Researcher: The target is a phage tail tube protein from Nevskia, possibly just one domain of it, and the binder is a nanobody. Residues are numbered sequentially along each chain, not by an antibody scheme.

Target: MAKKILGRATIKFDGRTVLSKKGSTLDPGGVARTPVVGSRSVHGFTEELTACSLDVKITQTDEIALEEIRAIEDATIVFEGDDGVSYVITGAFSTTTPKLAETEGEISATFSGTSCDRV

Starting design: EVQLQASGGGLVQAGGSLRLSCAASGRIRRINFVAWFRQAPGKEREFVTAIQWGGDGASYTDSVKGRFTISRDNAKNTVYLEMNSLKPEDTAVYYCATPEPGTRLVTASLENWAYWGQGTQVTVSS

Predicted starting complex, target first:
Amino acid sequence: MAKKILGRATIKFDGRTVLSKKGSTLDPGGVARTPVVGSRSVHGFTEELTACSLDVKITQTDEIALEEIRAIEDATIVFEGDDGVSYVITGAFSTTTPKLAETEGEISATFSGTSCDRV
Amino acid sequence: EVQLQASGGGLVQAGGSLRLSCAASGRIRRINFVAWFRQAPGKEREFVTAIQWGGDGASYTDSVKGRFTISRDNAKNTVYLEMNSLKPEDTAVYYCATPEPGTRLVTASLENWAYWGQGTQVTVSS
């Protein structure tokens, strides 16, 4: 069972560094078990592998635009969880269209990566 | 386009060990998973194991748990299958596979896996 981890991300791409707000979340992915509906089974589950997924909240500034975040295809992200555990996501890429929250000037973006390793 | 190269097969006696390699090339930037499947003569292709490319997650079919270990070397874009305590019933052509780039969830079902390497023969004698 994957658990989302609250924390903050440092996103490095194209020689630039962007720090997310607190309240960003990381799902490191891995093995999950899903109940098998209607199946006869001793265990009643099937296994699923999920990719790591990082949801970040970024304050909009004149240094970073929504289009630049959307275009990220190869970033290095250091995620520092509120629990004191850090992860490094390499080969990070945008997986959804970023959204601007008008009330806070906040960009919400989702990333996955080719590597997501606990430090 | 993703290209996969499986290697490392061979003939081995029961109880022996073998290591398979699956090297990935091409448009591999967004690959999140790699799996090994196998196909014995006269049987359907079956799931053996899969690994999360960028994390700790791995899944194994029950018959290989404790004997097979999947691993990766992301610097070499290569996934390995360490096979120990080999049995005659492990004899098969072994295939590595990846899903479509950007896929975020896979299962053992064949439909999850879009790109396939050529197989490598593993033969385990009594």
């Amino acid at each position: 069972m994957a658990k989302k981890i609250l924390g903050r991300a440092t996103i490095k791409f194209d020689g630039r560094t962007v720090l997310s707000k607190k309240g960003s979340t990381l799902d490191p992915g891995g093995v999950a078990r899903t109940p098998v509906v209607g199946s006869r089974s001793v265990h009643g589950f099937t296994e699923e592998l999920t990719a790591c997924s990082l949801d970040v909240k970024i304050t909009q500034t004149d240094e970073i635009a929504l289009e630049e975040i959307r275009a990220i295809e190869d970033a290095t992200i250091v995620f520092e969880g509120d629990d004191g555990v850090s992860y490094v996501i390499t080969g990070a890429f945008s997986t959804t269209t970023p959204k601007l929250a008008e009330t806070e000037g906040e960009i919400s973006a989702t990333f996955s990566g080719t590597s997501c390793d606990r430090v | 386009e993703v290209q996969l190269q499986a290697s490392g097969g061979g003939l081995v006696q029961a109880g022996g060990s073998l290591r398979l390699s699956c090297a990935a090339s091409g448009r591999i930037r967004r690959i999140n998973f790699v799996a090994w499947f196998r196909q014995a003569p006269g049987k359907e292709r079956e799931f053996v194991t899969a690994i999360q490319w960028g994390g700790d997650g791995a899944s194994y079919t029950d018959s290989v748990k404790g004997r097979f270990t999947i691993s990766r070397d992301n610097a070499k874009n290569t996934v390995y299958l360490e096979m120990n305590s080999l049995k005659p019933e492990d004899t098969a052509v072994y295939y590595c596979a990846t899903p479509e780039p950007g896929t975020r969830l896979v299962t053992a079902s064949l439909e999850n896996w879009a790109y396939w390497g050529q197989g490598t023969q593993v033969t385990v004698s009594s």

How does the starting design sit on the target?

Modeller: It has no position that can be assigned with confidence. Every structure and outcome we discuss is computed, not measured.

Researcher: Will the target be bound less tightly after I51F and G54L, in the binder's CDR2?

Modeller: Yes, the prediction is less tightly. Both changes add hydrophobic bulk, but the binder finds no reliable placement with or without them, so there are no contacts to explain the drop. The starting design stays as the current lead.

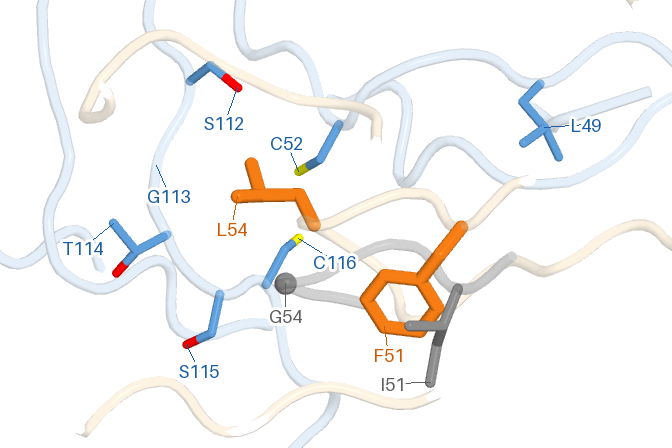
The binder's I51F and G54L are shown with target L49, C52 and S112 to C116, with old side chains gray, new ones orange and target residues blue. Only one of the repeated predictions is pictured each time, with dashes for its possible hydrogen bonds; the discussion ignores those that don't recur across predictions.

Researcher: Estimate whether N32Q in CDR1, together with T107N in CDR3, improves, impairs or maintains binding.

Modeller: It likely improves it, and both changes carry forward. The binder now has a defined position. Its Q32 lies against target F93 and hydrogen-bonds to target S112, while its N107 only grazes target E47 and E48. Glutamine carries the same amide as asparagine on a longer stem, which may let it reach the serine, though this trial cannot separate the two changes.

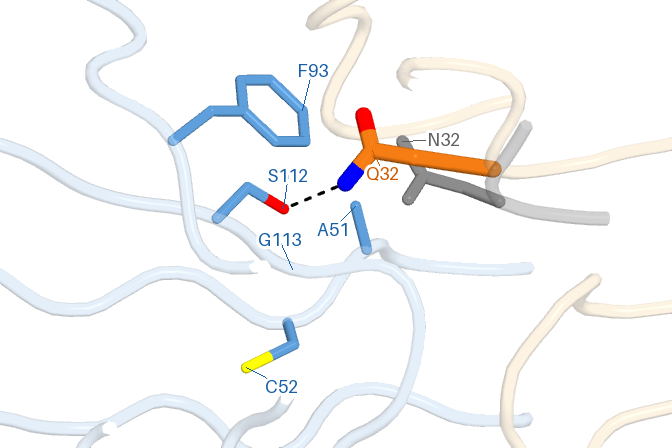
The binder's N32Q is shown with target A51, C52, F93, S112 and G113.

Researcher: What do I51M in CDR2 and L105R in CDR3 do to affinity?

Modeller: They raise the predicted affinity, and both join the current lead. Methionine only brushes target L49, as isoleucine did. The binder's L105 lay against target E48 and T50, and the arginine keeps just T50, with no salt bridge to the glutamate. Elsewhere, binder Q32 gains contact with target A51. That may help, but the contacts do not clearly account for the gain.

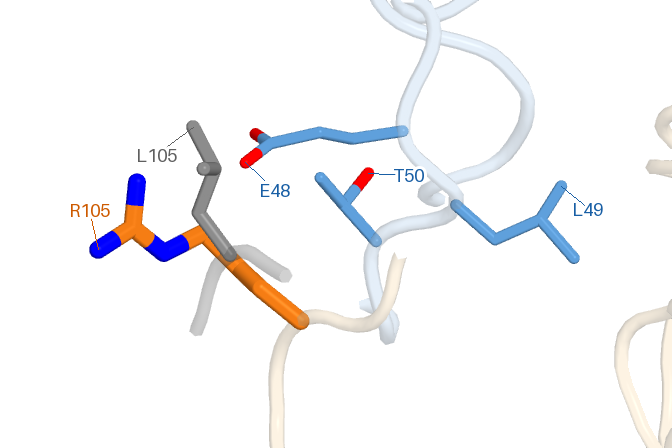
The binder's L105R is shown with target E48, L49 and T50.

Researcher: Will the target be bound less tightly after G54L and S59T, both in CDR2?

Modeller: Yes, less tightly in the prediction, so neither is kept. The binder's G54 skimmed target T114 to D117, and leucine there rests on S115. Binder S59 touched and hydrogen-bonded to target E47, whereas threonine contacts target V31 and L49 instead. Losing that bond could be the cost, as could putting a side chain on a loop position that had none.

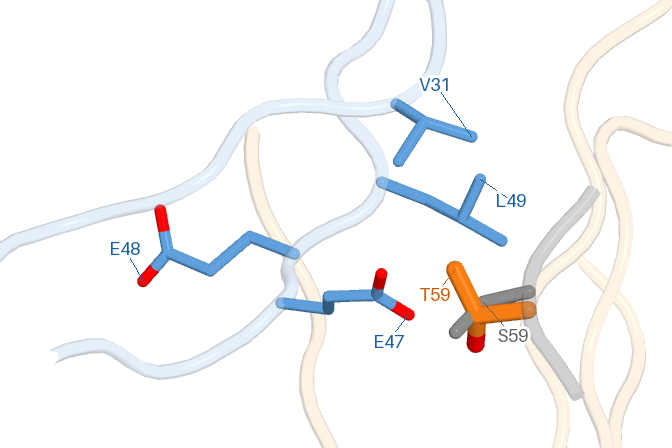
The binder's S59T is shown with target V31, E47, E48 and L49.

Researcher: Estimate whether R105I in CDR3 improves, impairs or maintains binding.

Modeller: It likely maintains it, and the current lead keeps its arginine. Isoleucine preserves the contact with target T50 and adds E48, while K65 in the binder's framework comes near the similarly charged target R33. Since a charged side chain and a hydrophobic one fare about equally, I infer that position 105 needs some bulk against T50 more than it needs a charge.

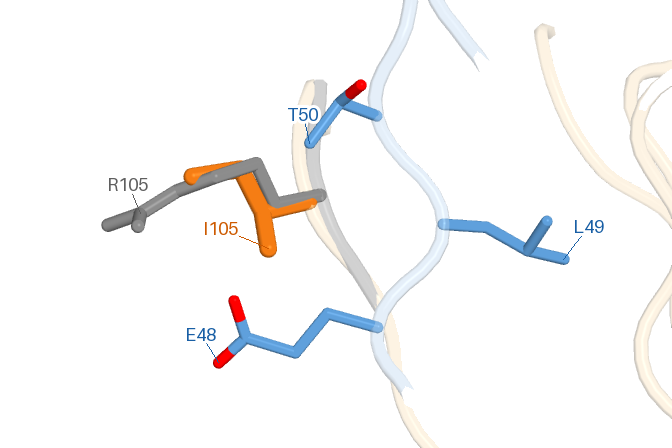
The binder's R105I is shown with target E48, L49 and T50.

Researcher: What does G57L in CDR2 do to affinity?

Modeller: It raises the predicted affinity a great deal and enters the current lead. Glycine hardly reached target V31 and L49, but leucine nestles against both and against target G30. It probably buries a hydrophobic patch that glycine left uncovered. In CDR3, binder R104 also shifts, trading a hydrogen bond to target S53 for a salt bridge with target D27 and bonds to the backbone of target A51 and C52.

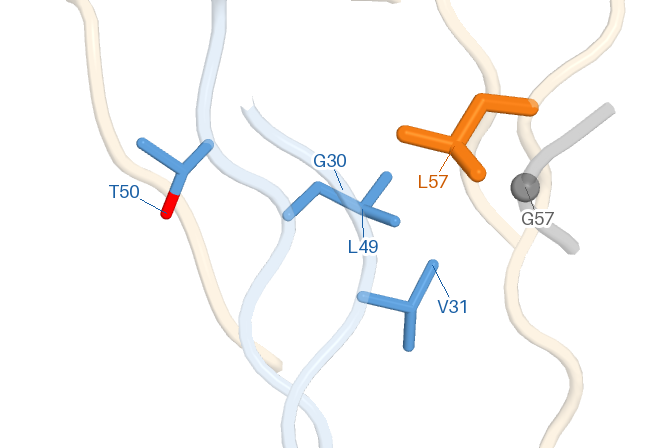
The binder's G57L is shown with target G30, V31, L49 and T50.

Researcher: Will the target be bound less tightly after Q32W in CDR1?

Modeller: Yes, it is expected to be bound far less tightly, so glutamine stays. It sat against target A51 and F93 and hydrogen-bonded to S112 and the backbone of G113. Tryptophan spreads over target A51, T95 and S112 to T114, but loses F93 and the hydrogen bonds. This spot seems to reward a well-placed amide more than broad coverage.

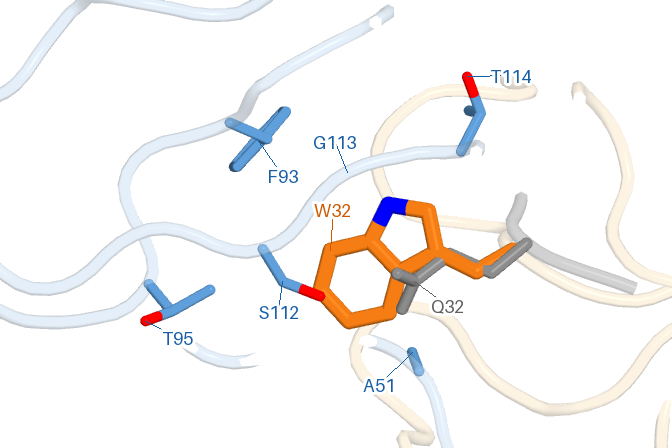
The binder's Q32W is shown with target A51, F93, T95, S112, G113 and T114.

Researcher: Estimate whether R30W in CDR1, with R104L and N107I in CDR3, improves, impairs or maintains binding.

Modeller: It likely impairs it severely, and all three are dropped. The binder no longer settles in a dependable position. Previously its R30 lay on target F93, and its N107 lightly touched target T46 to E48. Its R104 paired with target D27, touched S53 and bonded to the backbone of A51 and C52. With three polar side chains turned hydrophobic at once, no single change can be blamed.

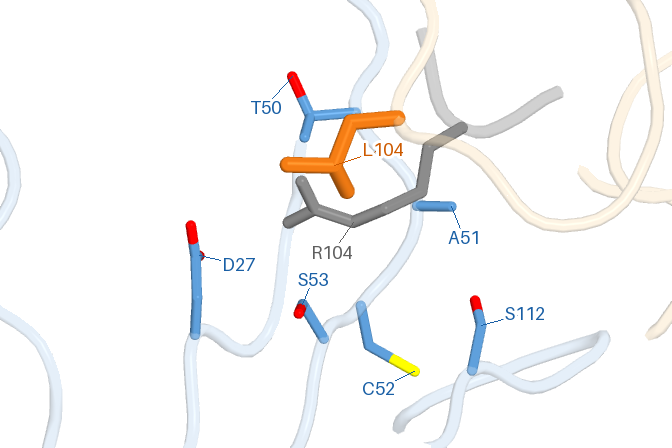
The binder's R104L is shown with target D27, T50 to S53 and S112.

Researcher: What do I28T and R29K in CDR1, plus G102A in CDR3, do to affinity?

Modeller: They raise the computed affinity, and all three carry forward. Binder position 28 makes no lasting contact either way. Binder R29 only grazed target E73, whereas lysine forms a salt bridge with target D74. Alanine's methyl group rests on target F93, which the glycine scarcely reached. Either new contact could outweigh the hydrogen bond that binder R104 loses to the backbone of target C52.

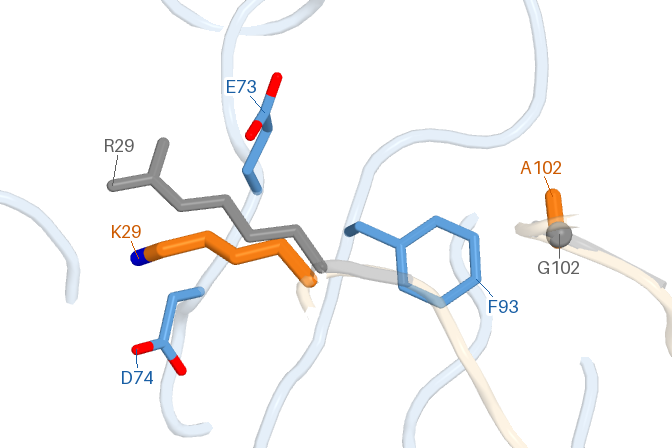
The binder's R29K and G102A are shown with target E73, D74 and F93.

Researcher: Will the target be bound less tightly after R30H in CDR1 and L57S in CDR2?

Modeller: Yes, much less tightly by prediction, and the current lead stands. Histidine keeps the arginine's contact with target F93, and also touches target E73 and bonds to its backbone. Binder K29 pairs with E73 too. But serine retains only target G30, giving up V31 and L49. The binder's W53 also leaves target T114, its S59 leaves L49, its R104 loses D27, and its D56 nears the likewise negative target D117. Uncovering the hydrophobic patch is a plausible cause, given the earlier gain from leucine, though R30H may contribute.

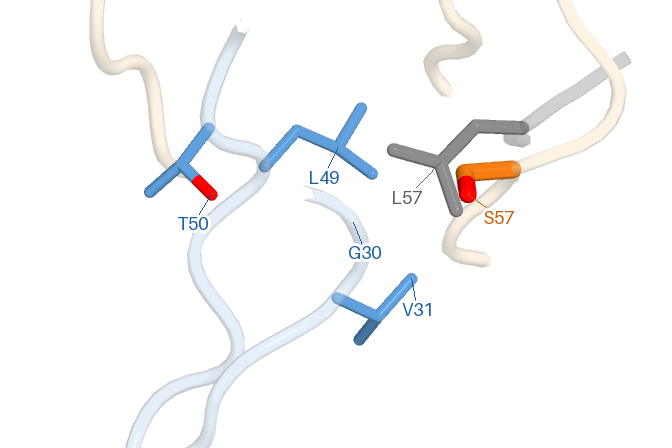
The binder's L57S is shown with target G30, V31, L49 and T50.

Researcher: Estimate whether A102L in CDR3 improves, impairs or maintains binding.

Modeller: It likely impairs it, so alanine remains. Both side chains lie against target F93, and leucine finds no further partner. Binder K29 and R30 gain contact with target E73, R30 through a salt bridge, yet that does not compensate. There may be room beside F93 for a methyl group but little more.

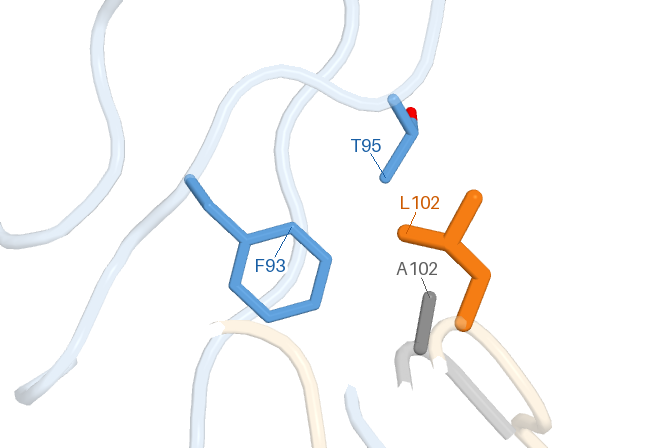
The binder's A102L is shown with target F93 and T95.

Researcher: What does R104P in CDR3 do to affinity?

Modeller: It raises the modelled affinity, and proline joins the current lead. The arginine's salt bridge to target D27, its contact with S53 and its side-chain bond to the backbone of A51 all go. The backbone-to-backbone hydrogen bond with target A51 remains. Lost contacts cannot explain a gain, so my inference is that proline's ring holds CDR3 in a shape suited to that backbone pairing.

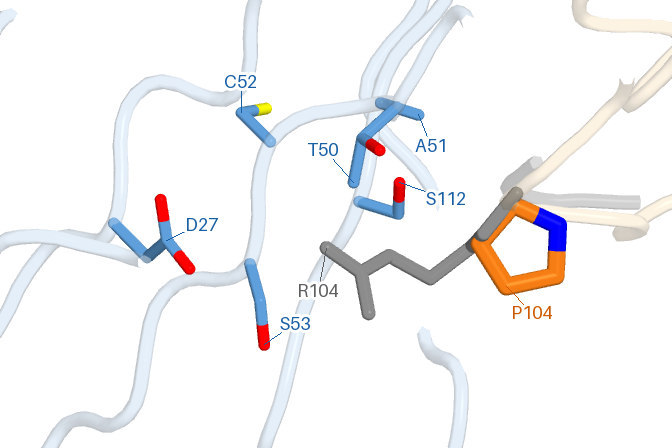
The binder's R104P is shown with target D27, T50 to S53 and S112.

Researcher: Will the target be bound less tightly after R30N in CDR1, with A50L and G54N in CDR2?

Modeller: Yes, the predicted loss is large, and none is kept. Locally, each change adds something. Binder N30 stays on target F93 and bonds to the backbone of E73, with which binder K29 forms a salt bridge. Binder L50 presses on target L49, which alanine only brushed. Binder N54 keeps glycine's backbone bond to target T114 and adds side-chain contact and hydrogen bonding there. However, the binder's W53 comes off T114, and its S59 and V106 come off L49. The added bulk may displace these neighbours, but no one change is isolated.

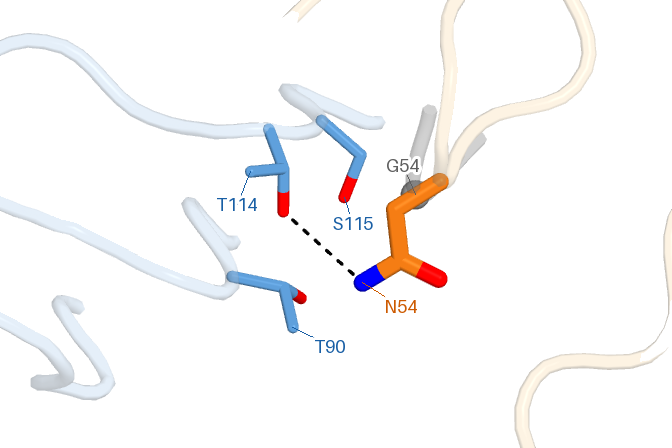
The binder's G54N is shown with target T90, T114 and S115.

Researcher: Estimate whether G55H in CDR2 improves, impairs or maintains binding.

Modeller: It likely impairs it greatly, so glycine stays. The glycine just skimmed target T114 and S115. Histidine hydrogen-bonds to target D117, and binder R30 gains a salt bridge with target E73, but binder L57 loses its hold on target L49. Glycine allows backbone shapes that other residues resist, so replacing it may distort the loop that positions L57.

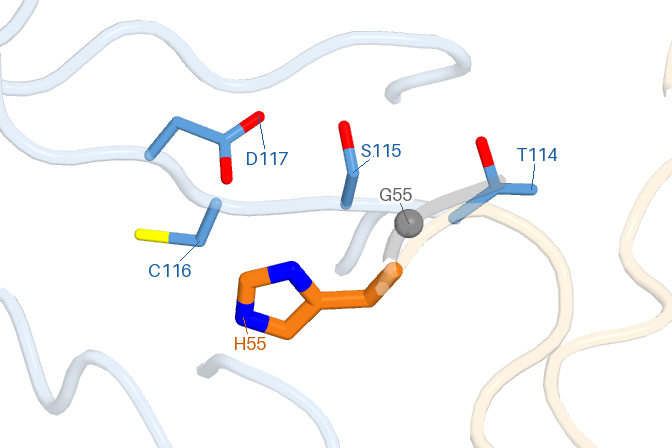
The binder's G55H is shown with target T114 to D117.

Researcher: What does P104L in CDR3 do to affinity?

Modeller: It lowers the predicted affinity sharply, and proline is retained. The backbone hydrogen bond to target A51 is present with either residue, so the contacts do not explain the fall. Proline now outperforms both arginine and leucine here, which fits a benefit from loop rigidity.

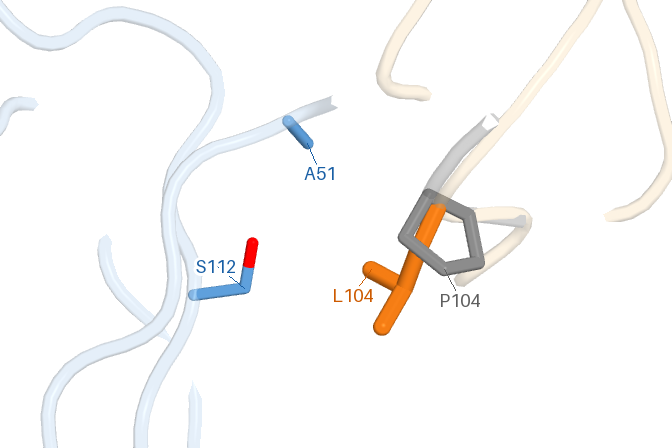
The binder's P104L is shown with target A51 and S112.

Researcher: Which design is best overall?

Modeller: The one that emerged from R104P. It also carries I28T, R29K, N32Q, I51M, G57L, G102A, L105R and T107N. It is predicted to bind far better than the starting design, with a confidently placed interface.

Final design: EVQLQASGGGLVQAGGSLRLSCAASGRTKRIQFVAWFRQAPGKEREFVTAMQWGGDLASYTDSVKGRFTISRDNAKNTVYLEMNSLKPEDTAVYYCATPEPATPRVNASLENWAYWGQGTQVTVSS

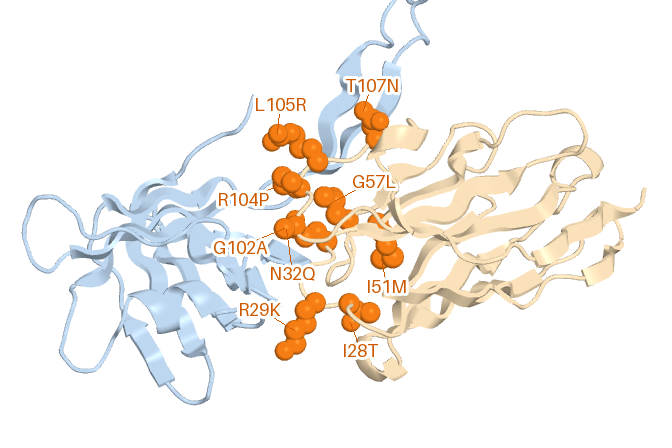
The final complex is shown with the target pale blue, the binder pale orange and the side chains that differ from the start as orange spheres.

Researcher: So what does this target want from a binder?

Modeller: The predictions favor covering two hydrophobic spots and hydrogen-bonding to the strands alongside them. At target V31 and L49, they favor leucine at binder position 57, with binder F33, S59 and V106 also against L49. At target F93, they favor the binder's small A102 and its Q32, whose amide reaches target S112 and G113. Binder R30 lies on F93 as well.

Backbone bonds join binder P104 to target A51, binder V106 to target L49, and binder G54 to target T114, on which binder W53 rests. Binder S59 bonds to target E47. Proline is preferred at 104, while 105 accepts arginine or isoleucine.

The predictions argue against tryptophan at binder position 32, leucine at 102 or 104, and histidine at 55. Replacing binder G54 also looks risky, although it was only tried alongside other changes. Above all, avoid gaining polar contacts at the edge, such as with target E73 or D117, at the expense of the packing around target L49.